# Editing an antibody Fv against LpdD

The target is protein LpdD from Lactiplantibacillus plantarum: MATFTTEQAGYQMQAILQVIGYDLLIVVTGGTNPHIGDVTTLTASTVPETVKFPSHDGRFHKDNFISERMAKRIQRYLAGSCTITAGIHVNQITKAQIAAAAPMTDDLSRQIISWLQAHPVQAEKPEYYGQDEQPR

The starting Fv, with heavy (HC) and light (LC) chains each numbered sequentially: VH: EVQLVQSGAEVKKPGESLKISCKGSGYSFTSYYIGWVRQMPGKGLEWMGLINPLTSDTEYSPSFQGQVTISADKSITTAYLQWSSLKASDTAMYYCARETVGPRPVADSWGQGTLVTVSS VL: DIVMTQTPLSSPVTLGQPASISCRSSQSVETEKGFIYLSWLQQRPGQPPRLLIYEASKRASGVPDRFSGSGAGTDFTLKISRVEAEDVGVYYCMQTLQIPETFGGGTKVEIK

A model of the two together, with the target as the first chain:
Amino acid sequence: MATFTTEQAGYQMQAILQVIGYDLLIVVTGGTNPHIGDVTTLTASTVPETVKFPSHDGRFHKDNFISERMAKRIQRYLAGSCTITAGIHVNQITKAQIAAAAPMTDDLSRQIISWLQAHPVQAEKPEYYGQDEQPR
Amino acid sequence: EVQLVQSGAEVKKPGESLKISCKGSGYSFTSYYIGWVRQMPGKGLEWMGLINPLTSDTEYSPSFQGQVTISADKSITTAYLQWSSLKASDTAMYYCARETVGPRPVADSWGQGTLVTVSS
Amino acid sequence: DIVMTQTPLSSPVTLGQPASISCRSSQSVETEKGFIYLSWLQQRPGQPPRLLIYEASKRASGVPDRFSGSGAGTDFTLKISRVEAEDVGVYYCMQTLQIPETFGGGTKVEIK
Repeated sequence: MATFTTEQAGYQMQAILQVIGYDLLIVVTGGTNPHIGDVTTLTASTVPETVKFPSHDGRFHKDNFISERMAKRIQRYLAGSCTITAGIHVNQITKAQIAAAAPMTDDLSRQIISWLQAHPVQAEKPEYYGQDEQPR
Repeated sequence: EVQLVQSGAEVKKPGESLKISCKGSGYSFTSYYIGWVRQMPGKGLEWMGLINPLTSDTEYSPSFQGQVTISADKSITTAYLQWSSLKASDTAMYYCARETVGPRPVADSWGQGTLVTVSS
Repeated sequence: DIVMTQTPLSSPVTLGQPASISCRSSQSVETEKGFIYLSWLQQRPGQPPRLLIYEASKRASGVPDRFSGSGAGTDFTLKISRVEAEDVGVYYCMQTLQIPETFGGGTKVEIK
């Protein structure tokens, strides 16, 4: 299990990475009221799919922006399935803080990619999928 | 058999647009990324960027960001490299290559190349 | 960007003799757990690049065993044990650890 952080515009995001065999579980939280706002699932060869949860306080959350953006950036490096949850809440969020979400997500994604490249999931040698094979 | 077949040579004038193609066959097209590589006359290889044909997500080398557009049409298993306004300095051989997914990407199959000549 | 530097620029060899090509990266392309993101490509005259070696030392399918790769960290070597006429061309090292992916400047192998 590994933890990554990024900070901009007066708030922090955190990603916790757990490796399960070839598969990844990533939990992104941030701000004052961390939660689970959505789940994005993918593999290197599937279209990411997102399920959003209702807000606890009735406000709209854009957590799928975070999880979907991270999915897009890390997808190439996946050896198996990946599940990303996101739940970021900043009280009285400013325009600057909203704008910072993209580069903060990219920073977390870069850190995760660097970690994955330094700690590849266990394979004794590269496995190339055949011309007509895909992960299922 | 895995094949990447590129469109034919192009002769263009500065300022013209161009879209060249790379058609994949013999494999599951959406299971691999497609990268584009430039080779200027008498020079080495330069990585331009890549695309996930399944999602259309792209990544570009900073040297090529905003200079070209990479796209794909998975329904006809084809990737594209496109200029809106060619320059004489775009004269080069352009290759597409398939890149494997997973922790250790490898460019394991290459197209035959498309020669683009831009001159007045 | 990771800069890949190849030497020599040109390697004229007598048919049947060995050739050795060096590639140095500006920063490690090997992770702390020993995973290596270095490939070797062959470009014969008038042809596209072809994958020869991946992960520094593993031959791609259909590549003859006269080609071997070695190295670690920042220093890598491609060897051709007995150069044949069909081995004439330019050889490139390539790293895929970081975007942008980068190539060495190339080494031309030719029969003298």

Nothing was tested at the bench; all structures and effects on binding are computed.

1. The first variant puts isoleucine in place of HC Gly102 (CDR-H3) and valine in place of LC Phe35 (CDR-L1). Predicted binding is weaker than for the starting design, which remains the template, the best design so far. Neither molecule is placed reliably on the target, so contacts cannot explain the difference.

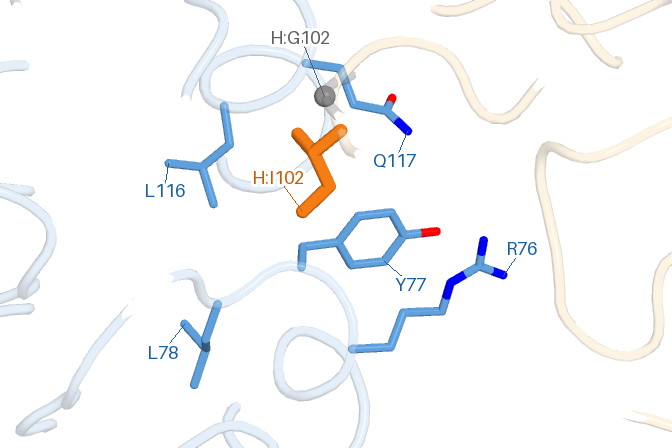
Isoleucine (orange) in place of HC Gly102 (gray, old binder overlaid on the new pose), with target Arg76, Tyr77 and Leu116 (blue). Dashes in these pictures mark polar contacts in a single prediction; a bond that most other predictions lack is treated as absent in the text.

2. With tyrosine in place of LC Phe35, predicted binding is essentially unchanged. The ring gains a hydroxyl that could form a hydrogen bond, but the binding position stays uncertain, and the edit is not kept.

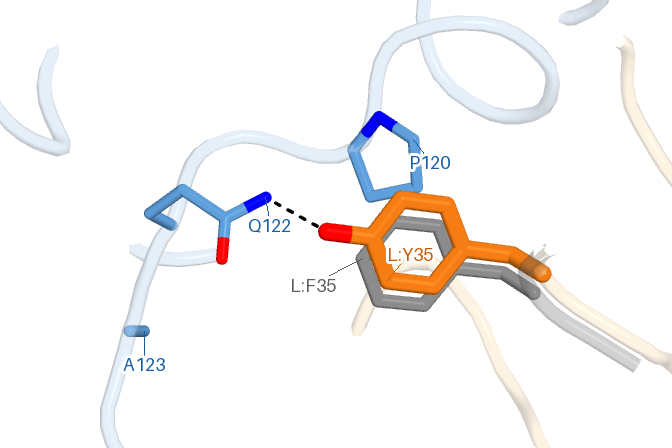
Tyrosine in place of LC Phe35, with target Pro120, Gln122 and Ala123.

3. Leucine in place of HC Gly26 and phenylalanine in place of HC Tyr32, both in CDR-H1, come with phenylalanine in place of HC Gly102. The combination underperforms in silico. Replacing two glycines may restrict the loops, but there is no dependable structure to check that against.

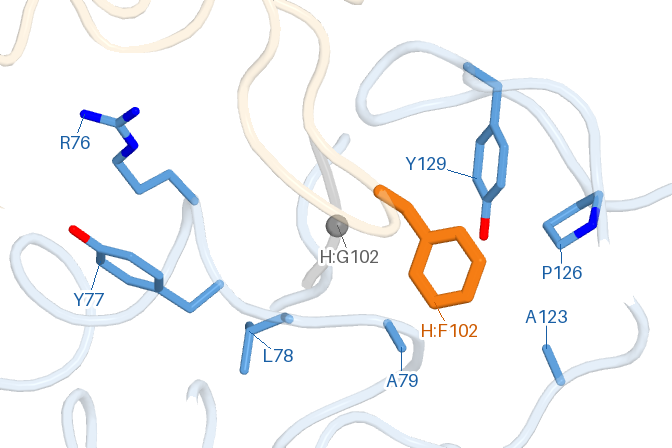
Phenylalanine in place of HC Gly102, with target Arg76, Tyr77, Leu78 and Ala79.

4. Valine in place of HC Tyr33 (CDR-H1), with alanine in place of LC Lys58 (CDR-L2), is disfavored by the calculation. An aromatic ring and a positive charge disappear together, and with the docking unresolved, neither loss can be singled out.

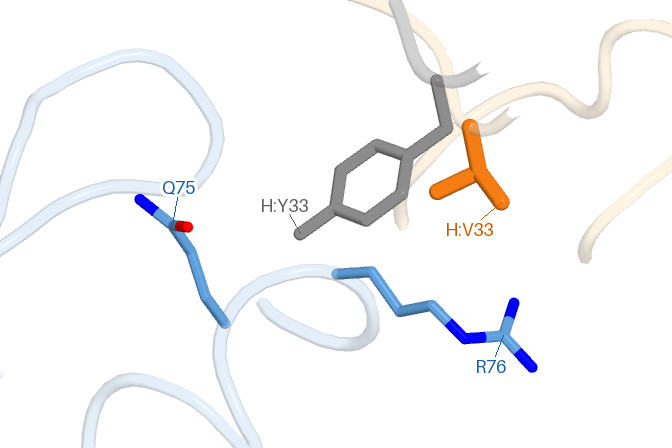
Valine in place of HC Tyr33, with target Gln75 and Arg76.

5. This variant has threonine in place of HC Val101 (CDR-H3), threonine in place of LC Lys33 (CDR-L1) and tyrosine in place of LC Phe35. The modelled interaction gets stronger, and it becomes the template. A credible binding position emerges, with HC Thr101 against target Ala44. LC Thr33 rests on target Ala118 and hydrogen-bonds to its backbone, while LC Tyr35 lies over target Ala118 and Pro120 and hydrogen-bonds to Gln122. Threonine and tyrosine both pair nonpolar surface with a hydroxyl, which plausibly suits these small side chains and accessible polar groups. The tyrosine alone made no clear difference, so at least one threonine appears necessary, perhaps in concert with it.

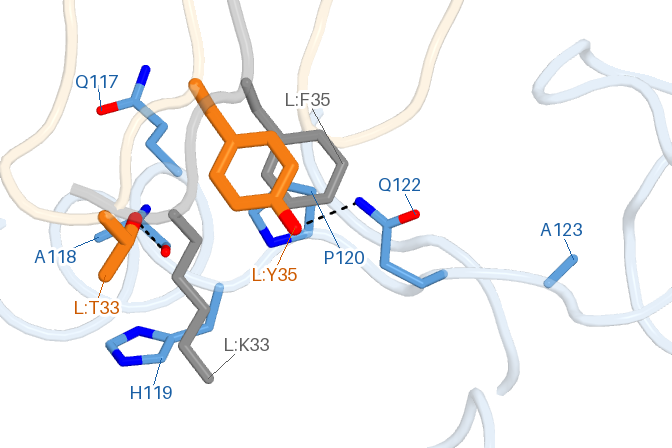
Tyrosine in place of LC Phe35 and threonine in place of LC Lys33, with target Ala118, Pro120 and Gln122.

6. Valine in place of HC Gly102 makes predicted binding far weaker. In the template, the glycine forms a main-chain hydrogen bond with the backbone of target Arg76; with valine, the Fv has no reliable placement. Glycine probably allows a close approach or a loop shape that a branched side chain obstructs.

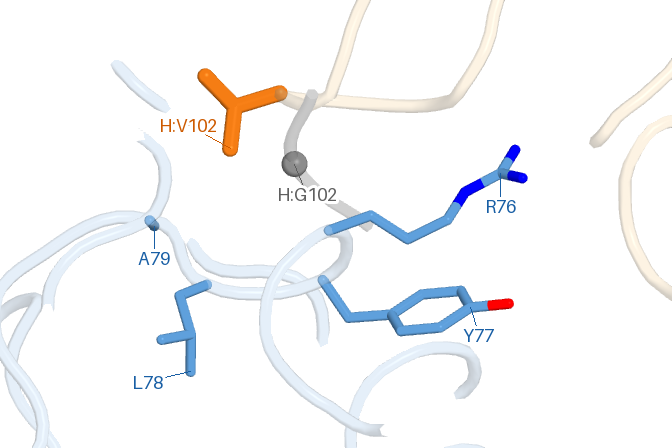
Valine in place of HC Gly102, with target Arg76, Tyr77, Leu78 and Ala79.

7. Valine in place of HC Leu54 (CDR-H2) is favored by the calculation and joins the template. Both side chains sit against the target loop of Ser45, Thr46 and Val47. Since the partners are the same, a snugger fit for the shorter hydrophobic group is only an inference.

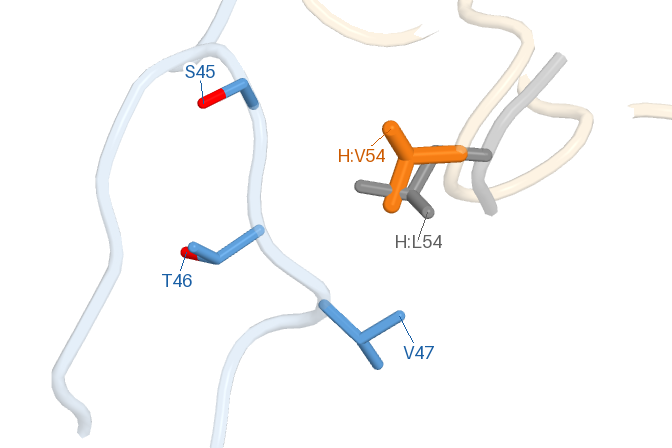
Valine in place of HC Leu54, with target Ser45, Thr46 and Val47.

8. With isoleucine in place of HC Pro103 (CDR-H3), the modelled interaction gets weaker. Proline leans on target Pro120, whereas isoleucine meets target Tyr22 and Ala79. Contacts also vanish between HC Arg104 and target Pro120, HC Pro105 and target Arg76, and LC Thr33 and target His119. The new hydrophobic contacts apparently do not repay this rearrangement.

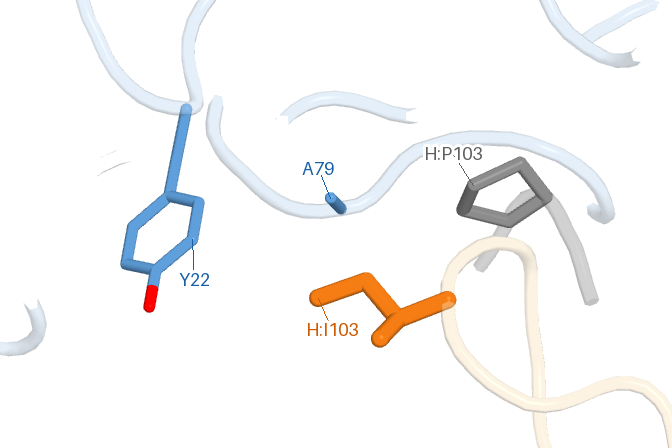
Isoleucine in place of HC Pro103, old binder overlaid on the new pose, with target Tyr22 and Ala79.

9. Tyrosine in place of HC Ser31 (CDR-H1) leaves predicted binding about level. Serine only grazes target Ser45, and the larger ring settles against it. HC Val2 also reaches target Tyr129, and HC Gly26 forms backbone hydrogen bonds with target Gly130 and Gln131. Added contacts need not bring a computed gain, and the template stands.

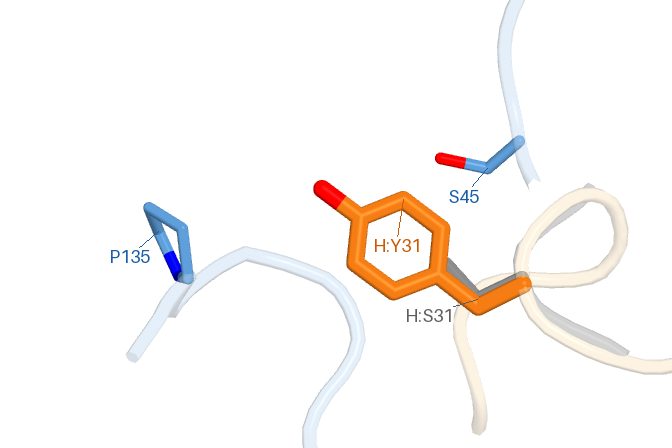
Tyrosine in place of HC Ser31, old binder overlaid on the new pose, with target Ser45 and Pro135.

10. Serine in place of HC Val54, with asparagine in place of LC Tyr37 (CDR-L1), roughly matches the template in silico and is not kept. Serine trades valine's contact with target Ser45 through Val47 for a hydrogen bond to the Ser45 backbone. The shorter asparagine loses tyrosine's packing and hydrogen bond at target Gln117, and HC Pro103 leaves target Pro120. New contacts may compensate: HC Val2 meets target Tyr129, while HC Arg98 and Thr100 engage target Tyr128.

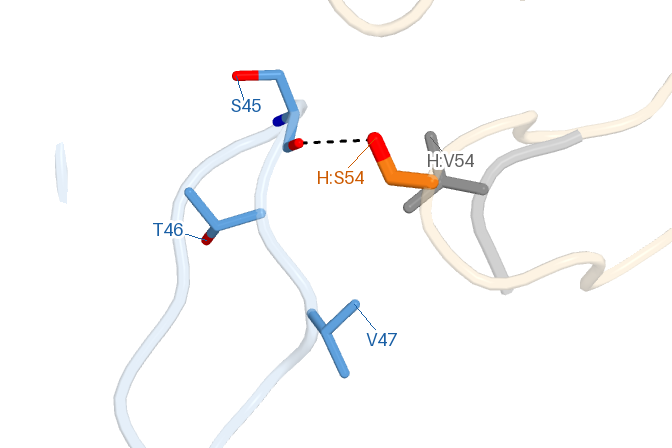
Serine in place of HC Val54, with target Ser45, Thr46 and Val47.

11. Tryptophan in place of HC Pro103 accompanies two CDR-L1 edits, alanine in place of LC Glu32 and glutamine in place of LC Tyr37. The calculation shows no clear preference, so the template stays. Where proline met target Pro120, tryptophan spreads across target Val19, Trp115, Leu116 and His119 through Val121, with a backbone hydrogen bond to Tyr77. HC Gly102 and Arg104 also gain hydrogen bonds to the target backbone, though Arg104 leaves target Pro120. Losses on the LC may cancel this: Ala32 lacks glutamate's faint contact with target Ala118, Gln37 only brushes target Gln117, Leu97 leaves it, and Thr33 leaves target His119.

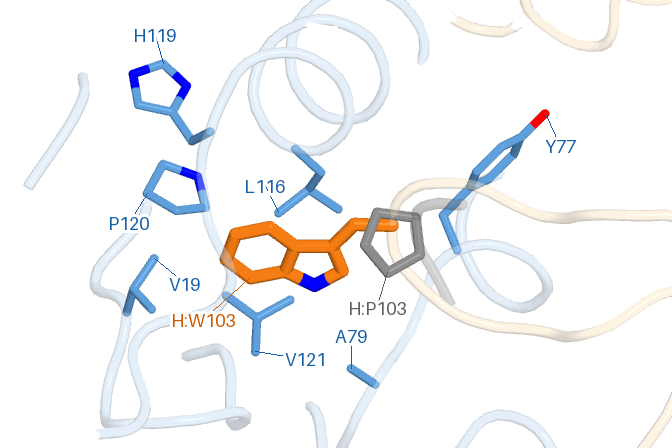
Tryptophan in place of HC Pro103, with target Val19, Tyr77, Leu116, His119, Pro120 and Val121.

12. Tryptophan in place of HC Gly102, plus leucine in place of LC Thr33, is heavily disfavored by the calculation. The old residues hydrogen-bond to the target backbone at Arg76 and Ala118, respectively, and the variant cannot be docked with confidence. Bulk at HC position 102 is a likely cause, though losing threonine's hydroxyl may contribute.

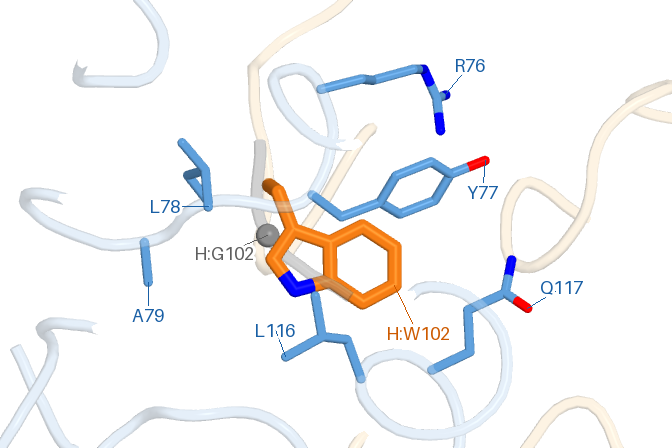
Tryptophan in place of HC Gly102, with target Arg76, Tyr77, Leu116 and Gln117.

13. With asparagine in place of HC Arg104 (CDR-H3), the modelled interaction hardly changes, and arginine stays. Asparagine gives up the contact with target Pro120, while HC Pro103 gains one with target Gln117 and LC Tyr35 recovers a hydrogen bond to target Gln122. The arginine contact therefore looks replaceable.

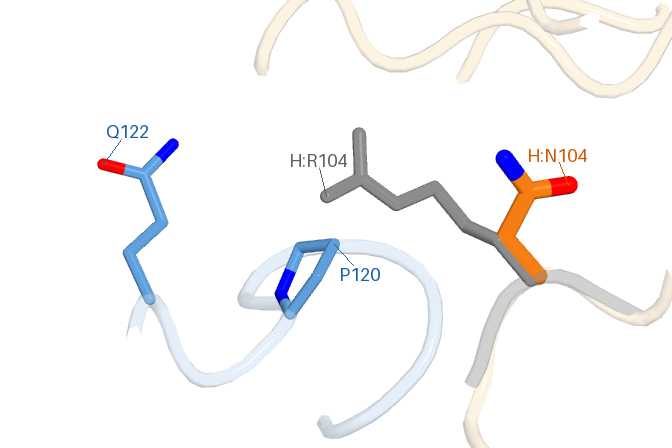
Asparagine in place of HC Arg104, with target Pro120 and Gln122.

14. CDR-H3 takes arginine in place of HC Pro103 and alanine in place of HC Pro105. Predicted binding is much weaker. Arginine extends from target Pro120 to Val121 and Gln122, hydrogen-bonding to the Val121 backbone, but alanine keeps little of proline's contact with target Arg76. HC Thr101, HC Arg104 and LC Leu97 also lose their packing against the target. Removing two rigid prolines may loosen the loop, although the edits' separate effects are unknown.

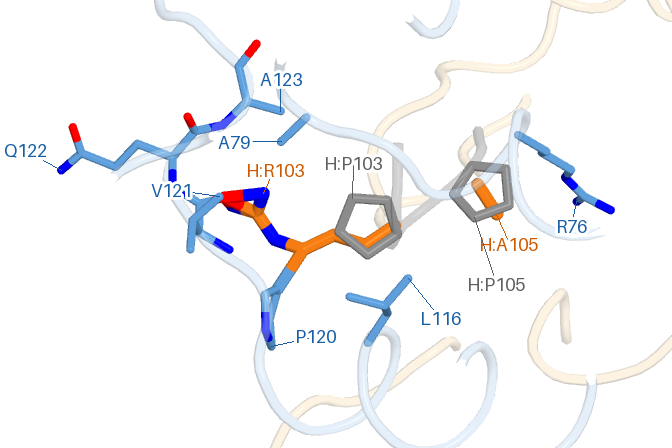
Arginine in place of HC Pro103 and alanine in place of HC Pro105, with target Arg76, Pro120, Val121 and Gln122.

15. This variant carries tyrosine in place of HC Gly102, aspartate in place of HC Arg104 and tryptophan in place of LC Thr31 (CDR-L1). It underperforms in silico by a wide margin. The old residues contact target Arg76, Pro120 and Ala118, respectively; afterward, no trustworthy arrangement is found. This fits the other glycine replacements, but the reversed charge and the bulky tryptophan could also matter.

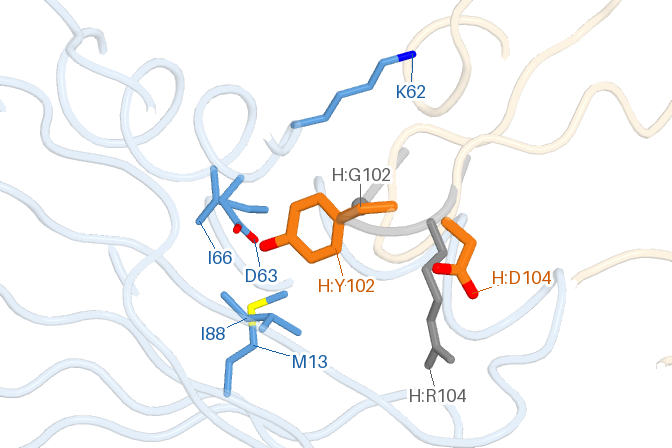
Tyrosine in place of HC Gly102 and aspartate in place of HC Arg104, old binder overlaid on the new pose, with target Met13, Lys62, Asp63, Ile66 and Ile88.

16. Glutamate in place of HC Ser31, with leucine in place of LC Ile99 (CDR-L3), outperforms the template in silico, and both edits carry forward. Before and after, the HC residue only skims target Ser45, and the LC residue lightly meets target Arg76 and Tyr77. These contacts do not explain the gain.

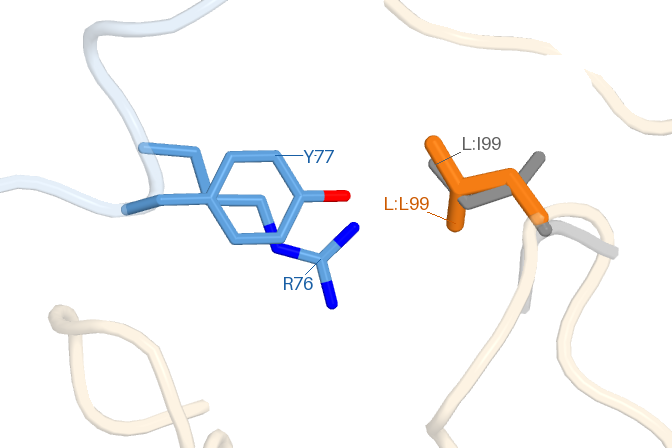
Leucine in place of LC Ile99, with target Arg76 and Tyr77.

17. Threonine in place of HC Glu99 (CDR-H3) comes with asparagine in place of HC Arg104 and glutamine in place of LC Glu30 (CDR-L1). Predicted binding holds about steady, and the template is retained. The salt bridge from HC Glu99 to target Arg76 dwindles to a glancing contact, asparagine leaves target Pro120 and just reaches Tyr128, and LC position 30 has no lasting partner either way. New contacts of HC Glu1 with target Gln134 and HC Thr100 with target Tyr128 may offset the losses.

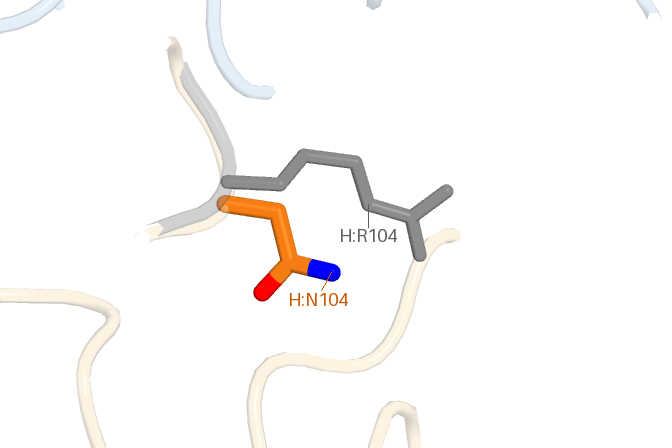
Asparagine in place of HC Arg104, old binder overlaid on the new pose, with no target residue near enough to draw.

18. Threonine in place of HC Ser28 (CDR-H1) comes with threonine in place of HC Glu99 and glutamine in place of LC Glu30. The modelled interaction gets slightly stronger, and the edits are kept. None of the new residues contacts the target consistently; of the old ones, only HC Glu99 did, through its salt bridge to target Arg76. That bridge appears dispensable here, but the contacts leave the small gain unexplained.

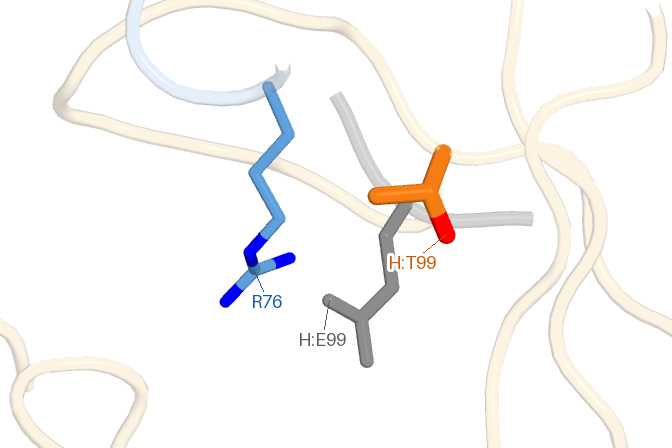
Threonine in place of HC Glu99, with target Arg76.

The best design overall is variant 18: VH: EVQLVQSGAEVKKPGESLKISCKGSGYTFTEYYIGWVRQMPGKGLEWMGLINPVTSDTEYSPSFQGQVTISADKSITTAYLQWSSLKASDTAMYYCARTTTGPRPVADSWGQGTLVTVSS VL: DIVMTQTPLSSPVTLGQPASISCRSSQSVQTETGYIYLSWLQQRPGQPPRLLIYEASKRASGVPDRFSGSGAGTDFTLKISRVEAEDVGVYYCMQTLQLPETFGGGTKVEIK

Its edited residues are HC Thr28, Glu31, Val54, Thr99 and Thr101, and LC Gln30, Thr33, Tyr35 and Leu99. Predicted binding is far stronger than at the start, and the interface is modelled with moderate confidence.

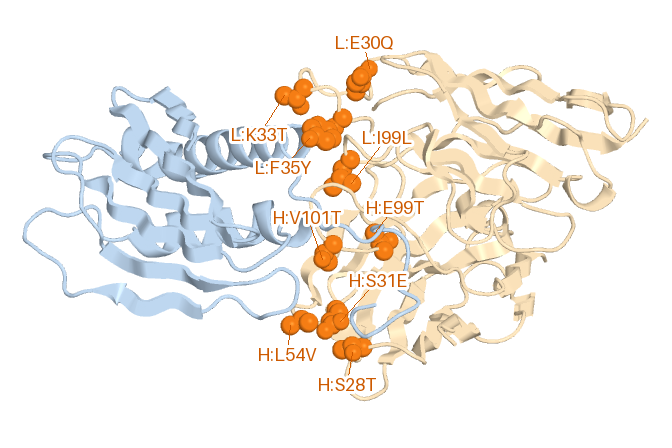
The whole final complex, with the target pale blue, the binder pale orange and side chains that differ from the start as orange spheres.

Against LpdD, the predictions favor a binder that approaches two patches closely, one around target Arg76 and one from target Leu116 to Pro120. At the first, they favor glycine at HC 102 for its backbone hydrogen bond, with the aromatic HC Tyr33 and aliphatic HC Leu50 lying against Arg76. At the second, HC Pro103 supplies compact nonpolar surface, and CDR-L1 supplies hydroxyl-bearing side chains: LC Thr31 and Thr33 at target Ala118, LC Tyr35 over target Pro120, and LC Tyr37 at target Gln117, alongside LC Leu97. On the target loop from Ala44 to Val47, the favored design uses the short, branched HC Thr101 and Val54.

The predictions argue most clearly against enlarging HC Gly102: every variant that does so underperforms, although only valine is tried alone. They also disfavor isoleucine at HC 103, and arginine there combined with alanine at HC 105. The charges at HC 99 and 104 appear optional, and variants that add contacts through large rings at HC 31 or 103 show no net computed benefit.